Mutations in a minibinder against a Bacteroidota tetratricopeptide repeat protein

The target is a tetratricopeptide repeat protein from Bacteroidota.

Target sequence: MKDELNGSLVMVIDRQNPGAAARIGLMGEINIDQNSAHVSFGDLHREIVDANDIRVLKDRSSLYRDLLSKTADIDLGDFKTLFKINMLQDRGDPASILEAYHLLQNNPSAINSATDILSDFQRATQPLHPEALKVFSR

Starting binder sequence: SKLDRLRSIHARLVAVQRRVVEADDATPEDVRKTAALIEELLREIEDEDDRAEILEARRRLRASGDEETVVRVFATLQRIALEEILELEAAQ

Folding the sequences together gives this model.
Amino acid sequence: MKDELNGSLVMVIDRQNPGAAARIGLMGEINIDQNSAHVSFGDLHREIVDANDIRVLKDRSSLYRDLLSKTADIDLGDFKTLFKINMLQDRGDPASILEAYHLLQNNPSAINSATDILSDFQRATQPLHPEALKVFSR
Amino acid sequence: SKLDRLRSIHARLVAVQRRVVEADDATPEDVRKTAALIEELLREIEDEDDRAEILEARRRLRASGDEETVVRVFATLQRIALEEILELEAAQ
């Protein structure tokens, strides 16, 4: 199965060990049947990770609009973190995306606002009909 | 064109906010630039509800130039500018 998320940097948060530090890895093959994906953490360290434990940065344009709509209610520190992440996404190079995930490691309260859970994304974006698959402009 | 002016306003709002966020501080120059951009935006925005939000943002900025006020004012102005830009782009 080919997947547009193959090769993406992701954040792994172990729901079964909430005290463990969030990890950043490179996502490979996604296994829909097992609700999992391969994630490489470098140095030949690879794991099969539950898709409910994998977070992917939100689409850049969606994050920006979401951030702007929440200004009155959001903690200032979280706003600054999300704004910096959005600017790094605008550059789009791998080093910038890695830095965006590092910002989330340092401000975990912003994680839910900045990321989608892979399992939720797959359920929401897997229609039964091919014509429902669309290329979206960023 | 109106679209070009709005894109310019939005880009300059983002640039000032980037400086403020990266510095963790808002300077009098940042406040002056924001105030000028508010007036430019008011010349372009016709929607009465949006205009009311911009005027409230102006009032807040005049009352306080602290970092939190500036950051939240910028976000309001950026949202309004972006929404109008997207509407005009969709009409092309």

All structures and binding outcomes here are computed predictions, not measurements.

The first mutant is Gln17Glu/Glu67Tyr. Binder Gln17, in helix 1, rests on target Phe79 and Phe83, while binder Glu67, in helix 4, forms a salt bridge with target Lys80. The mutant is predicted to bind less avidly than the starting design, which remains the working design. Glu17 keeps both ring contacts, and Tyr67 lies against target Leu76 and Lys80. Placing a charge beside aromatic rings and losing the salt bridge may both be costly.

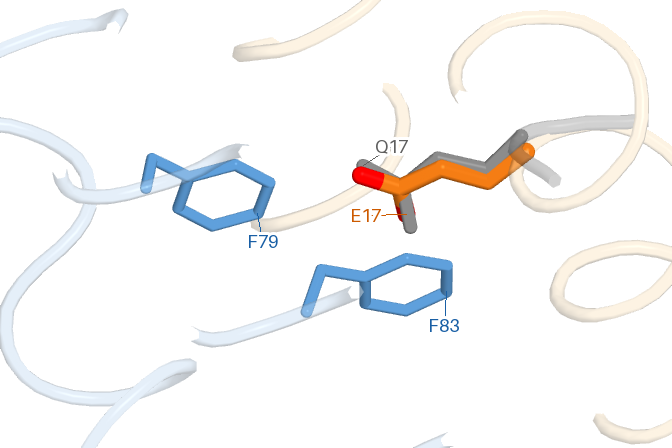
Gln17Glu beside target Phe79 and Phe83, with the old side chain gray, the new one orange and target residues blue. In every panel, a dashed line is a polar contact in that particular model; the text follows the consensus of the predictions, so the two can differ.

Glu67Trp/Leu82Trp replaces that same salt-bridging glutamate and a helix 4 leucine that touches target Tyr64. Applied to the working design, the pair is expected to disfavor binding strongly. No reliable bound arrangement emerges, so contacts cannot explain the loss.

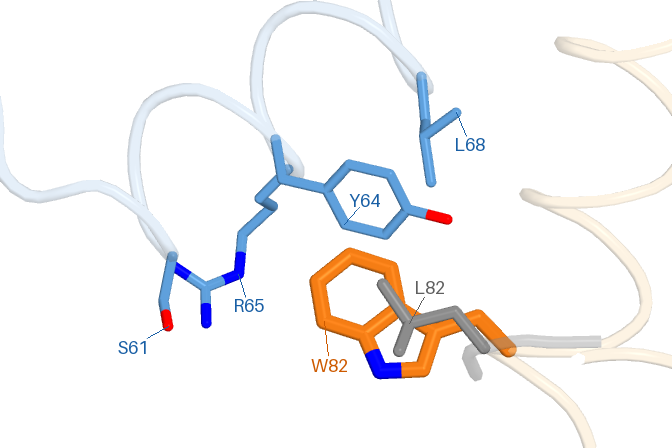
Leu82Trp near target Tyr64, Arg65 and Leu68.

In Lys2Arg/Leu86Glu, the helix 1 lysine has no lasting target contact, and the helix 4 leucine only grazes target Arg65. The predicted effect on binding is an improvement, and both mutations are kept. Arg2 still has no steady partner, while Glu86 forms a salt bridge with Arg65. That charge pairing may help, though its share is not isolated.

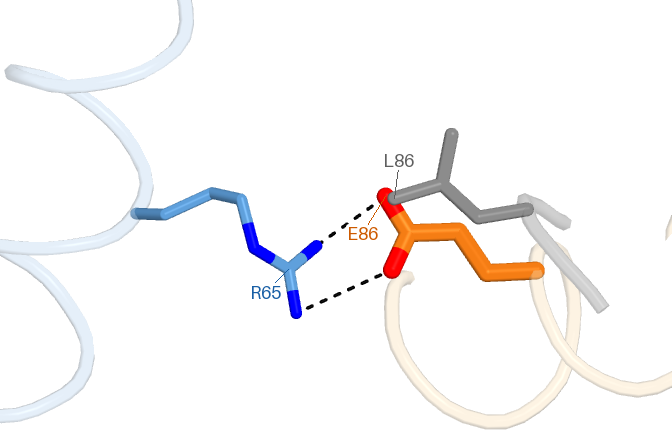
Leu86Glu beside target Arg65.

Val14His/Val71Ile/Gln78Met spans both helices. Binder Val14 brushes target Tyr64 and Phe83, Val71 sits on target Leu76 and Phe79, and Gln78 touches target Leu68 and hydrogen-bonds to Tyr64. With these mutations, recognition is predicted to improve, and all three are carried forward. His14 settles against target Tyr64, Phe83 and Met87, Ile71 additionally reaches target Lys80, and Met78 lies on Tyr64 and Leu68. Fuller coverage of this largely nonpolar surface is a likely reason.

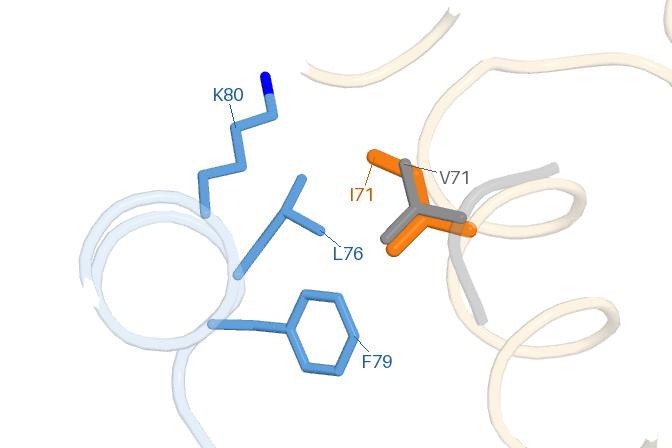
Val71Ile among target Leu76, Phe79 and Lys80.

Next is Arg18Leu/Glu22Trp/Leu82Asp. In helix 1, Arg18 touches target Met87 near the like-charged target Arg91, and Glu22 skims Met87; binder Leu82 rests on target Tyr64. The mutant is expected to bind far less avidly than the working design. Leu18 meets target Phe83 and Met87, and Trp22 meets target Lys84 and Met87, but Asp82 nearly loses Tyr64. A short, charged side chain there may cost more than the added packing returns.

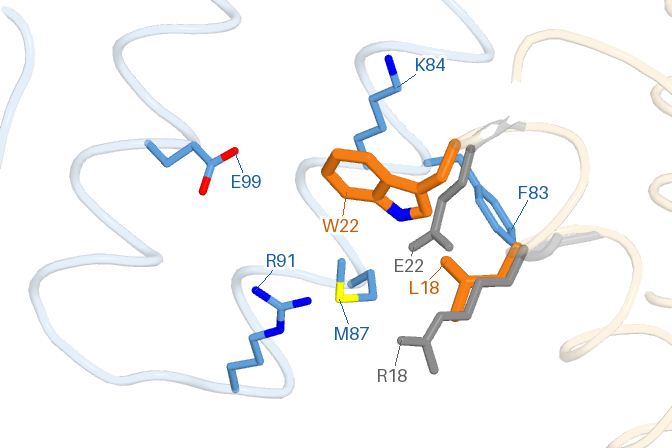
Arg18Leu and Glu22Trp near target Phe83, Lys84, Met87 and Arg91.

Gln17Arg/Val21Ala alters helix 1, where the glutamine touches target Phe83 and the valine nestles among target Lys80, Phe83 and Lys84. In the model, the pair strongly disfavors binding. Arg17 retains Phe83, but Ala21 makes only glancing contact with target Phe83 and Met87. Alanine is probably too small for this space, although the new charge could also contribute.

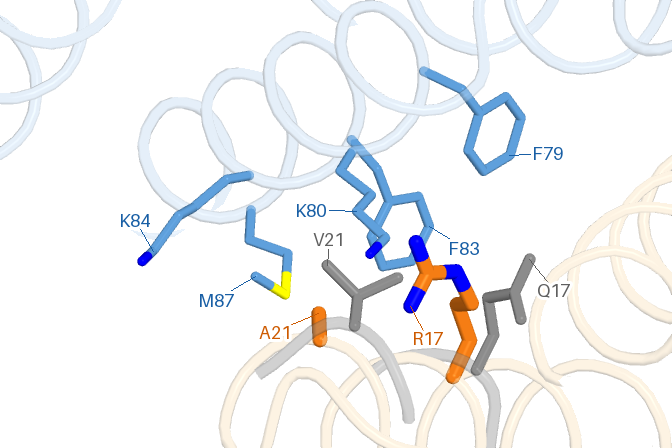
Val21Ala and Gln17Arg with target Phe79, Lys80, Phe83, Lys84 and Met87.

Arg18Met/Met78Ser replaces the arginine on target Met87 and the methionine on target Tyr64 and Leu68. The computed effect is about neutral, and the working design stays unchanged. Met18 adds target Phe83 and removes the charge near target Arg91, while Ser78 loses Tyr64. A gain and a loss may cancel, or neither may matter much.

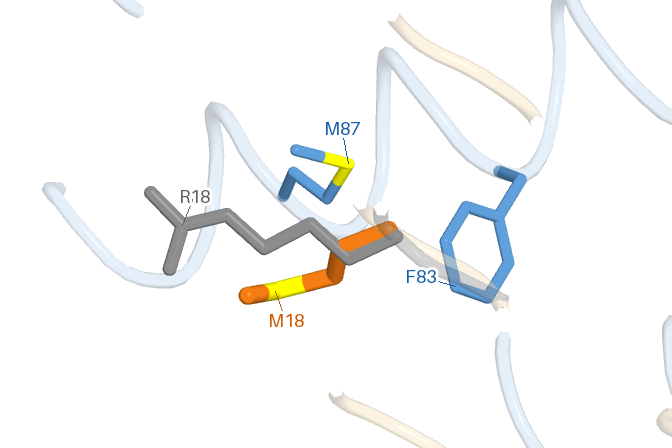
Arg18Met near target Phe83 and Met87, with the old binder laid onto the new pose.

In Gln17Met/Arg79Tyr, the glutamine starts on target Phe83 and the helix 4 arginine on target Leu68 and Ser69. Should both mutations be made, recognition is expected to improve, so they join the working design. Met17 touches both target Phe79 and Phe83, and Tyr79 keeps the arginine's partners. Binder Ala75 also gains Leu68, and binder Glu83 pairs with target Arg65. Flexible, nonpolar methionine plausibly suits the two rings better than glutamine does.

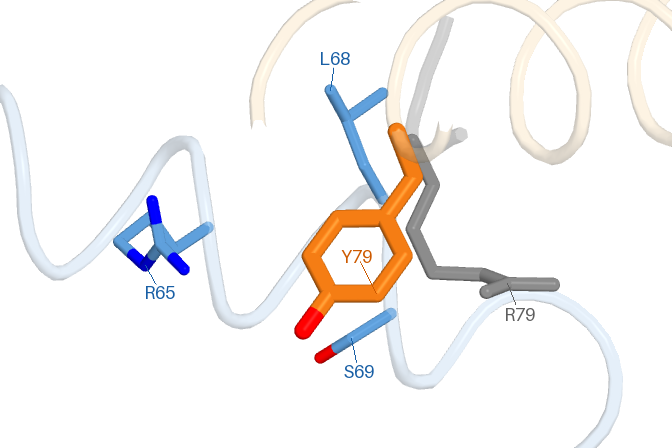
Arg79Tyr beside target Arg65, Leu68 and Ser69.

His14Ser/Glu67Ser changes the histidine spanning target Tyr64, Phe83 and Met87, and the glutamate paired with target Lys80. This mutant is predicted to bind less avidly than the working design. Ser14 scarcely reaches Tyr64 and Ser67 has no stable contact, suggesting that serine is too short for one or both roles.

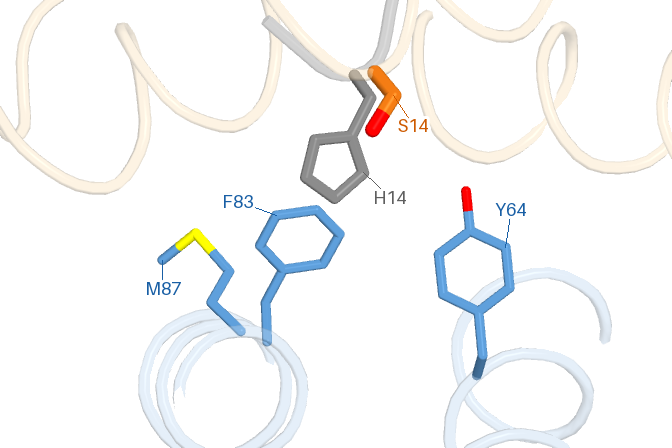
His14Ser near target Tyr64, Phe83 and Met87.

Glu67Ile/Ile71Pro alters neighboring turns of helix 4, where both old residues contact target Lys80 and Ile71 also covers target Leu76 and Phe79. The pair is computed to disfavor binding heavily. Ile67 touches Lys80 without a salt bridge, Pro71 loses Lys80, and binder His14 and Met78 lose target Met87 and Tyr64, respectively. Proline may distort the helix, compounding the missing charge pair.

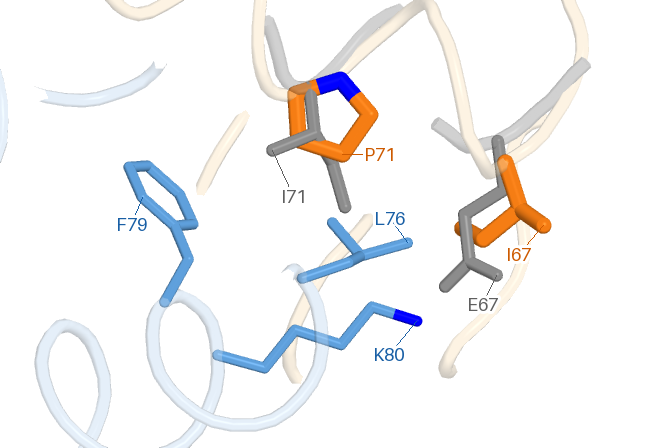
Ile71Pro and Glu67Ile beside target Leu76, Phe79 and Lys80.

Glu67Lys/Arg72Trp replaces the partner of target Lys80 and a helix 4 arginine that hydrogen-bonds to the backbone of target Thr71 and Ile74. The predicted effect on binding is a large reduction. Lys67 puts a positive charge near Lys80, and Trp72 merely brushes target Thr71 and Ala72. Repulsion and the lost hydrogen bonds are both likely causes.

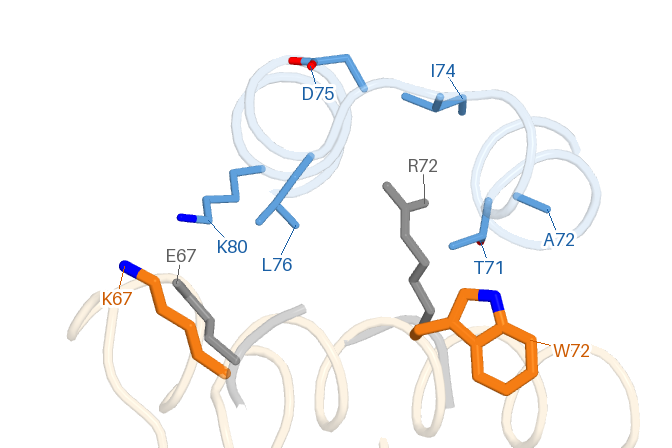
Arg72Trp and Glu67Lys near target Thr71, Ala72, Ile74 and Lys80.

Phe74Leu/Glu87Arg changes two helix 4 residues with no persistent target contact. Recognition is predicted to improve with this pair, and both mutations are retained. Neither new residue engages the target steadily, and binder Ala75 loses target Leu68, so the contacts do not explain the gain.

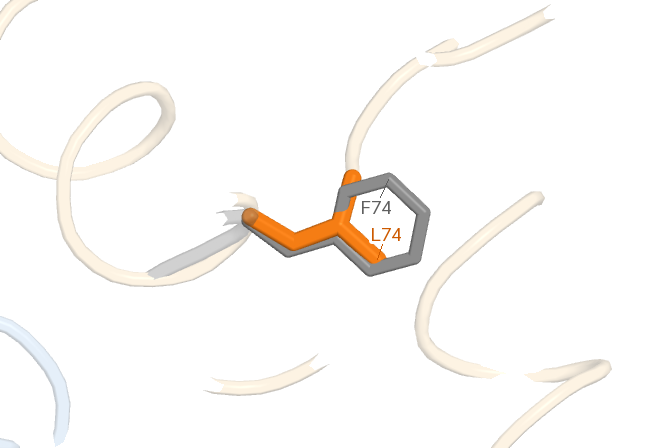
Phe74Leu, with no target residue close enough to be drawn.

His10Tyr/Leu82Ile involves two residues that lie against target Tyr64, with His10, in helix 1, also hydrogen-bonding to it. The mutant is expected to bind far less avidly than the working design. Tyr10 keeps only the hydrogen bond, Ile82 hardly reaches the ring, and binder His14 and Met78 lose their packing against it. The fit around Tyr64 appears sensitive to side-chain shape.

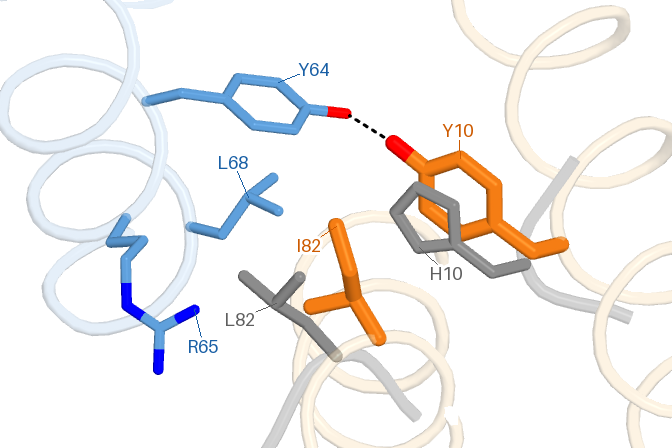
Leu82Ile and His10Tyr around target Tyr64, Arg65 and Leu68.

Ile71Val/Tyr79Arg restores two starting residues. The isoleucine touches target Leu76, Phe79 and Lys80, and the tyrosine touches target Leu68 and Ser69. The modelled effect is roughly neutral, and the working design stands. Val71 gives up Lys80, while Arg79 keeps both partners. The earlier gains may therefore owe more to the mutations that accompanied Ile71 and Tyr79.

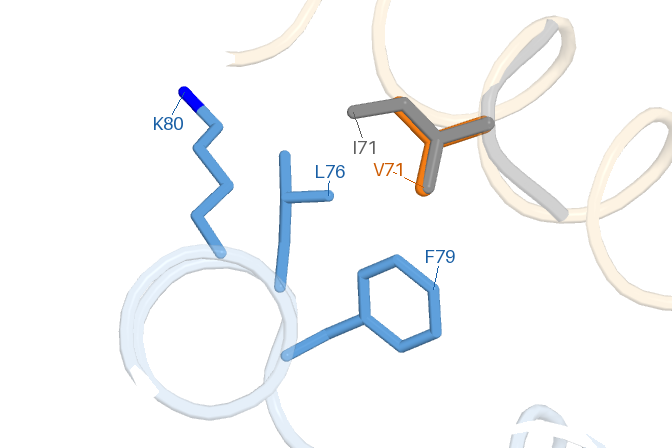
Ile71Val among target Leu76, Phe79 and Lys80.

His10Trp/His14Trp replaces both histidines on target Tyr64, the second of which also touches target Phe83 and Met87. Should these mutations be made, recognition is predicted to deteriorate sharply. The tryptophans keep the same partners, but binder Met78 loses Tyr64. Crowding is possible, though the contacts alone hardly account for so large a drop.

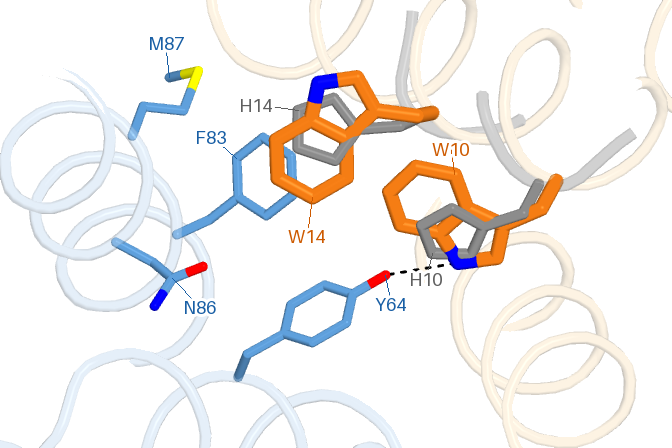
His14Trp and His10Trp near target Tyr64, Phe83 and Met87.

In Val21Trp/Arg72Asn/Tyr79Met, the valine sits among target Lys80, Phe83 and Lys84, the arginine holds the target backbone, and the tyrosine covers target Leu68 and Ser69. The mutant is computed to bind far less avidly than the working design. Trp21 adds target Met87 and a hydrogen bond to the Lys80 backbone, and Met79 touches target Arg65 and Leu68. However, Asn72 loses the backbone bonds, and binder Glu68 and Ile71 leave target Leu76. Asparagine is probably too short, and tryptophan may push this end of the interface apart.

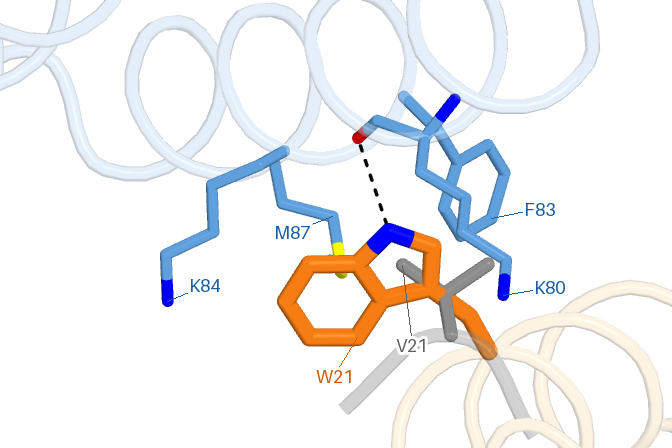
Val21Trp among target Lys80, Phe83, Lys84 and Met87.

Tyr79Arg/Glu86Leu reverts the tyrosine on target Leu68 and Ser69 and the glutamate paired with target Arg65. Applied to the working design, it is predicted to be about binding-neutral and is not adopted. Arg79 keeps Leu68, while Leu86 only skims Arg65. That salt bridge seems dispensable here, leaving the source of the Lys2Arg/Leu86Glu gain uncertain.

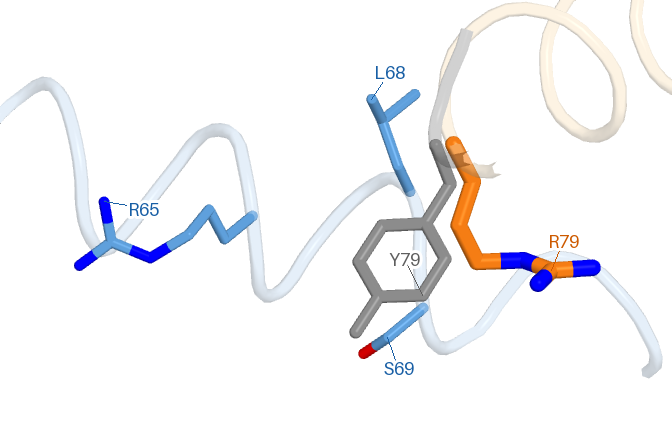
Tyr79Arg beside target Arg65, Leu68 and Ser69.

The best design carries Lys2Arg/Val14His/Gln17Met/Val71Ile/Phe74Leu/Gln78Met/Arg79Tyr/Leu86Glu/Glu87Arg. It is predicted to bind far better than the start, with a confidently modelled interface.

Final binder sequence: SRLDRLRSIHARLHAVMRRVVEADDATPEDVRKTAALIEELLREIEDEDDRAEILEARRRLRASGDEETVIRVLATLMYIALEEIERLEAAQ

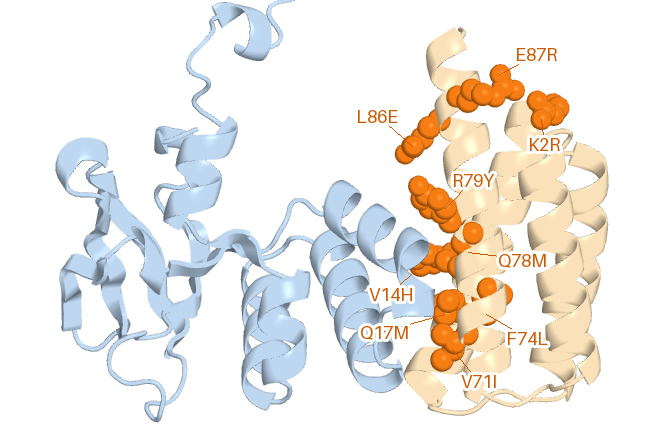
The final complex, with the target pale blue, the binder pale orange and side chains that differ from the start as orange spheres.

The predictions favor closely fitted packing from binder helices 1 and 4, although every lesson comes from combined mutations. Around target Tyr64, they favor binder His10, His14 and Leu82, with Met78 alongside. Over target Phe79 and Phe83, they favor medium-sized nonpolar side chains: binder Met17, Val21, and isoleucine or valine at 71. The preferred polar anchors are binder Glu67, opposite target Lys80, and binder Arg72, which reaches the backbone of target Thr71 and Ile74. Binder positions 79 and 86 look more tolerant.

In the binder, the predictions argue against larger aromatics at 10 and 14, serine at 14, a charge at 17, alanine or tryptophan at 21, proline at 71, and replacing Glu67, Arg72 or Leu82.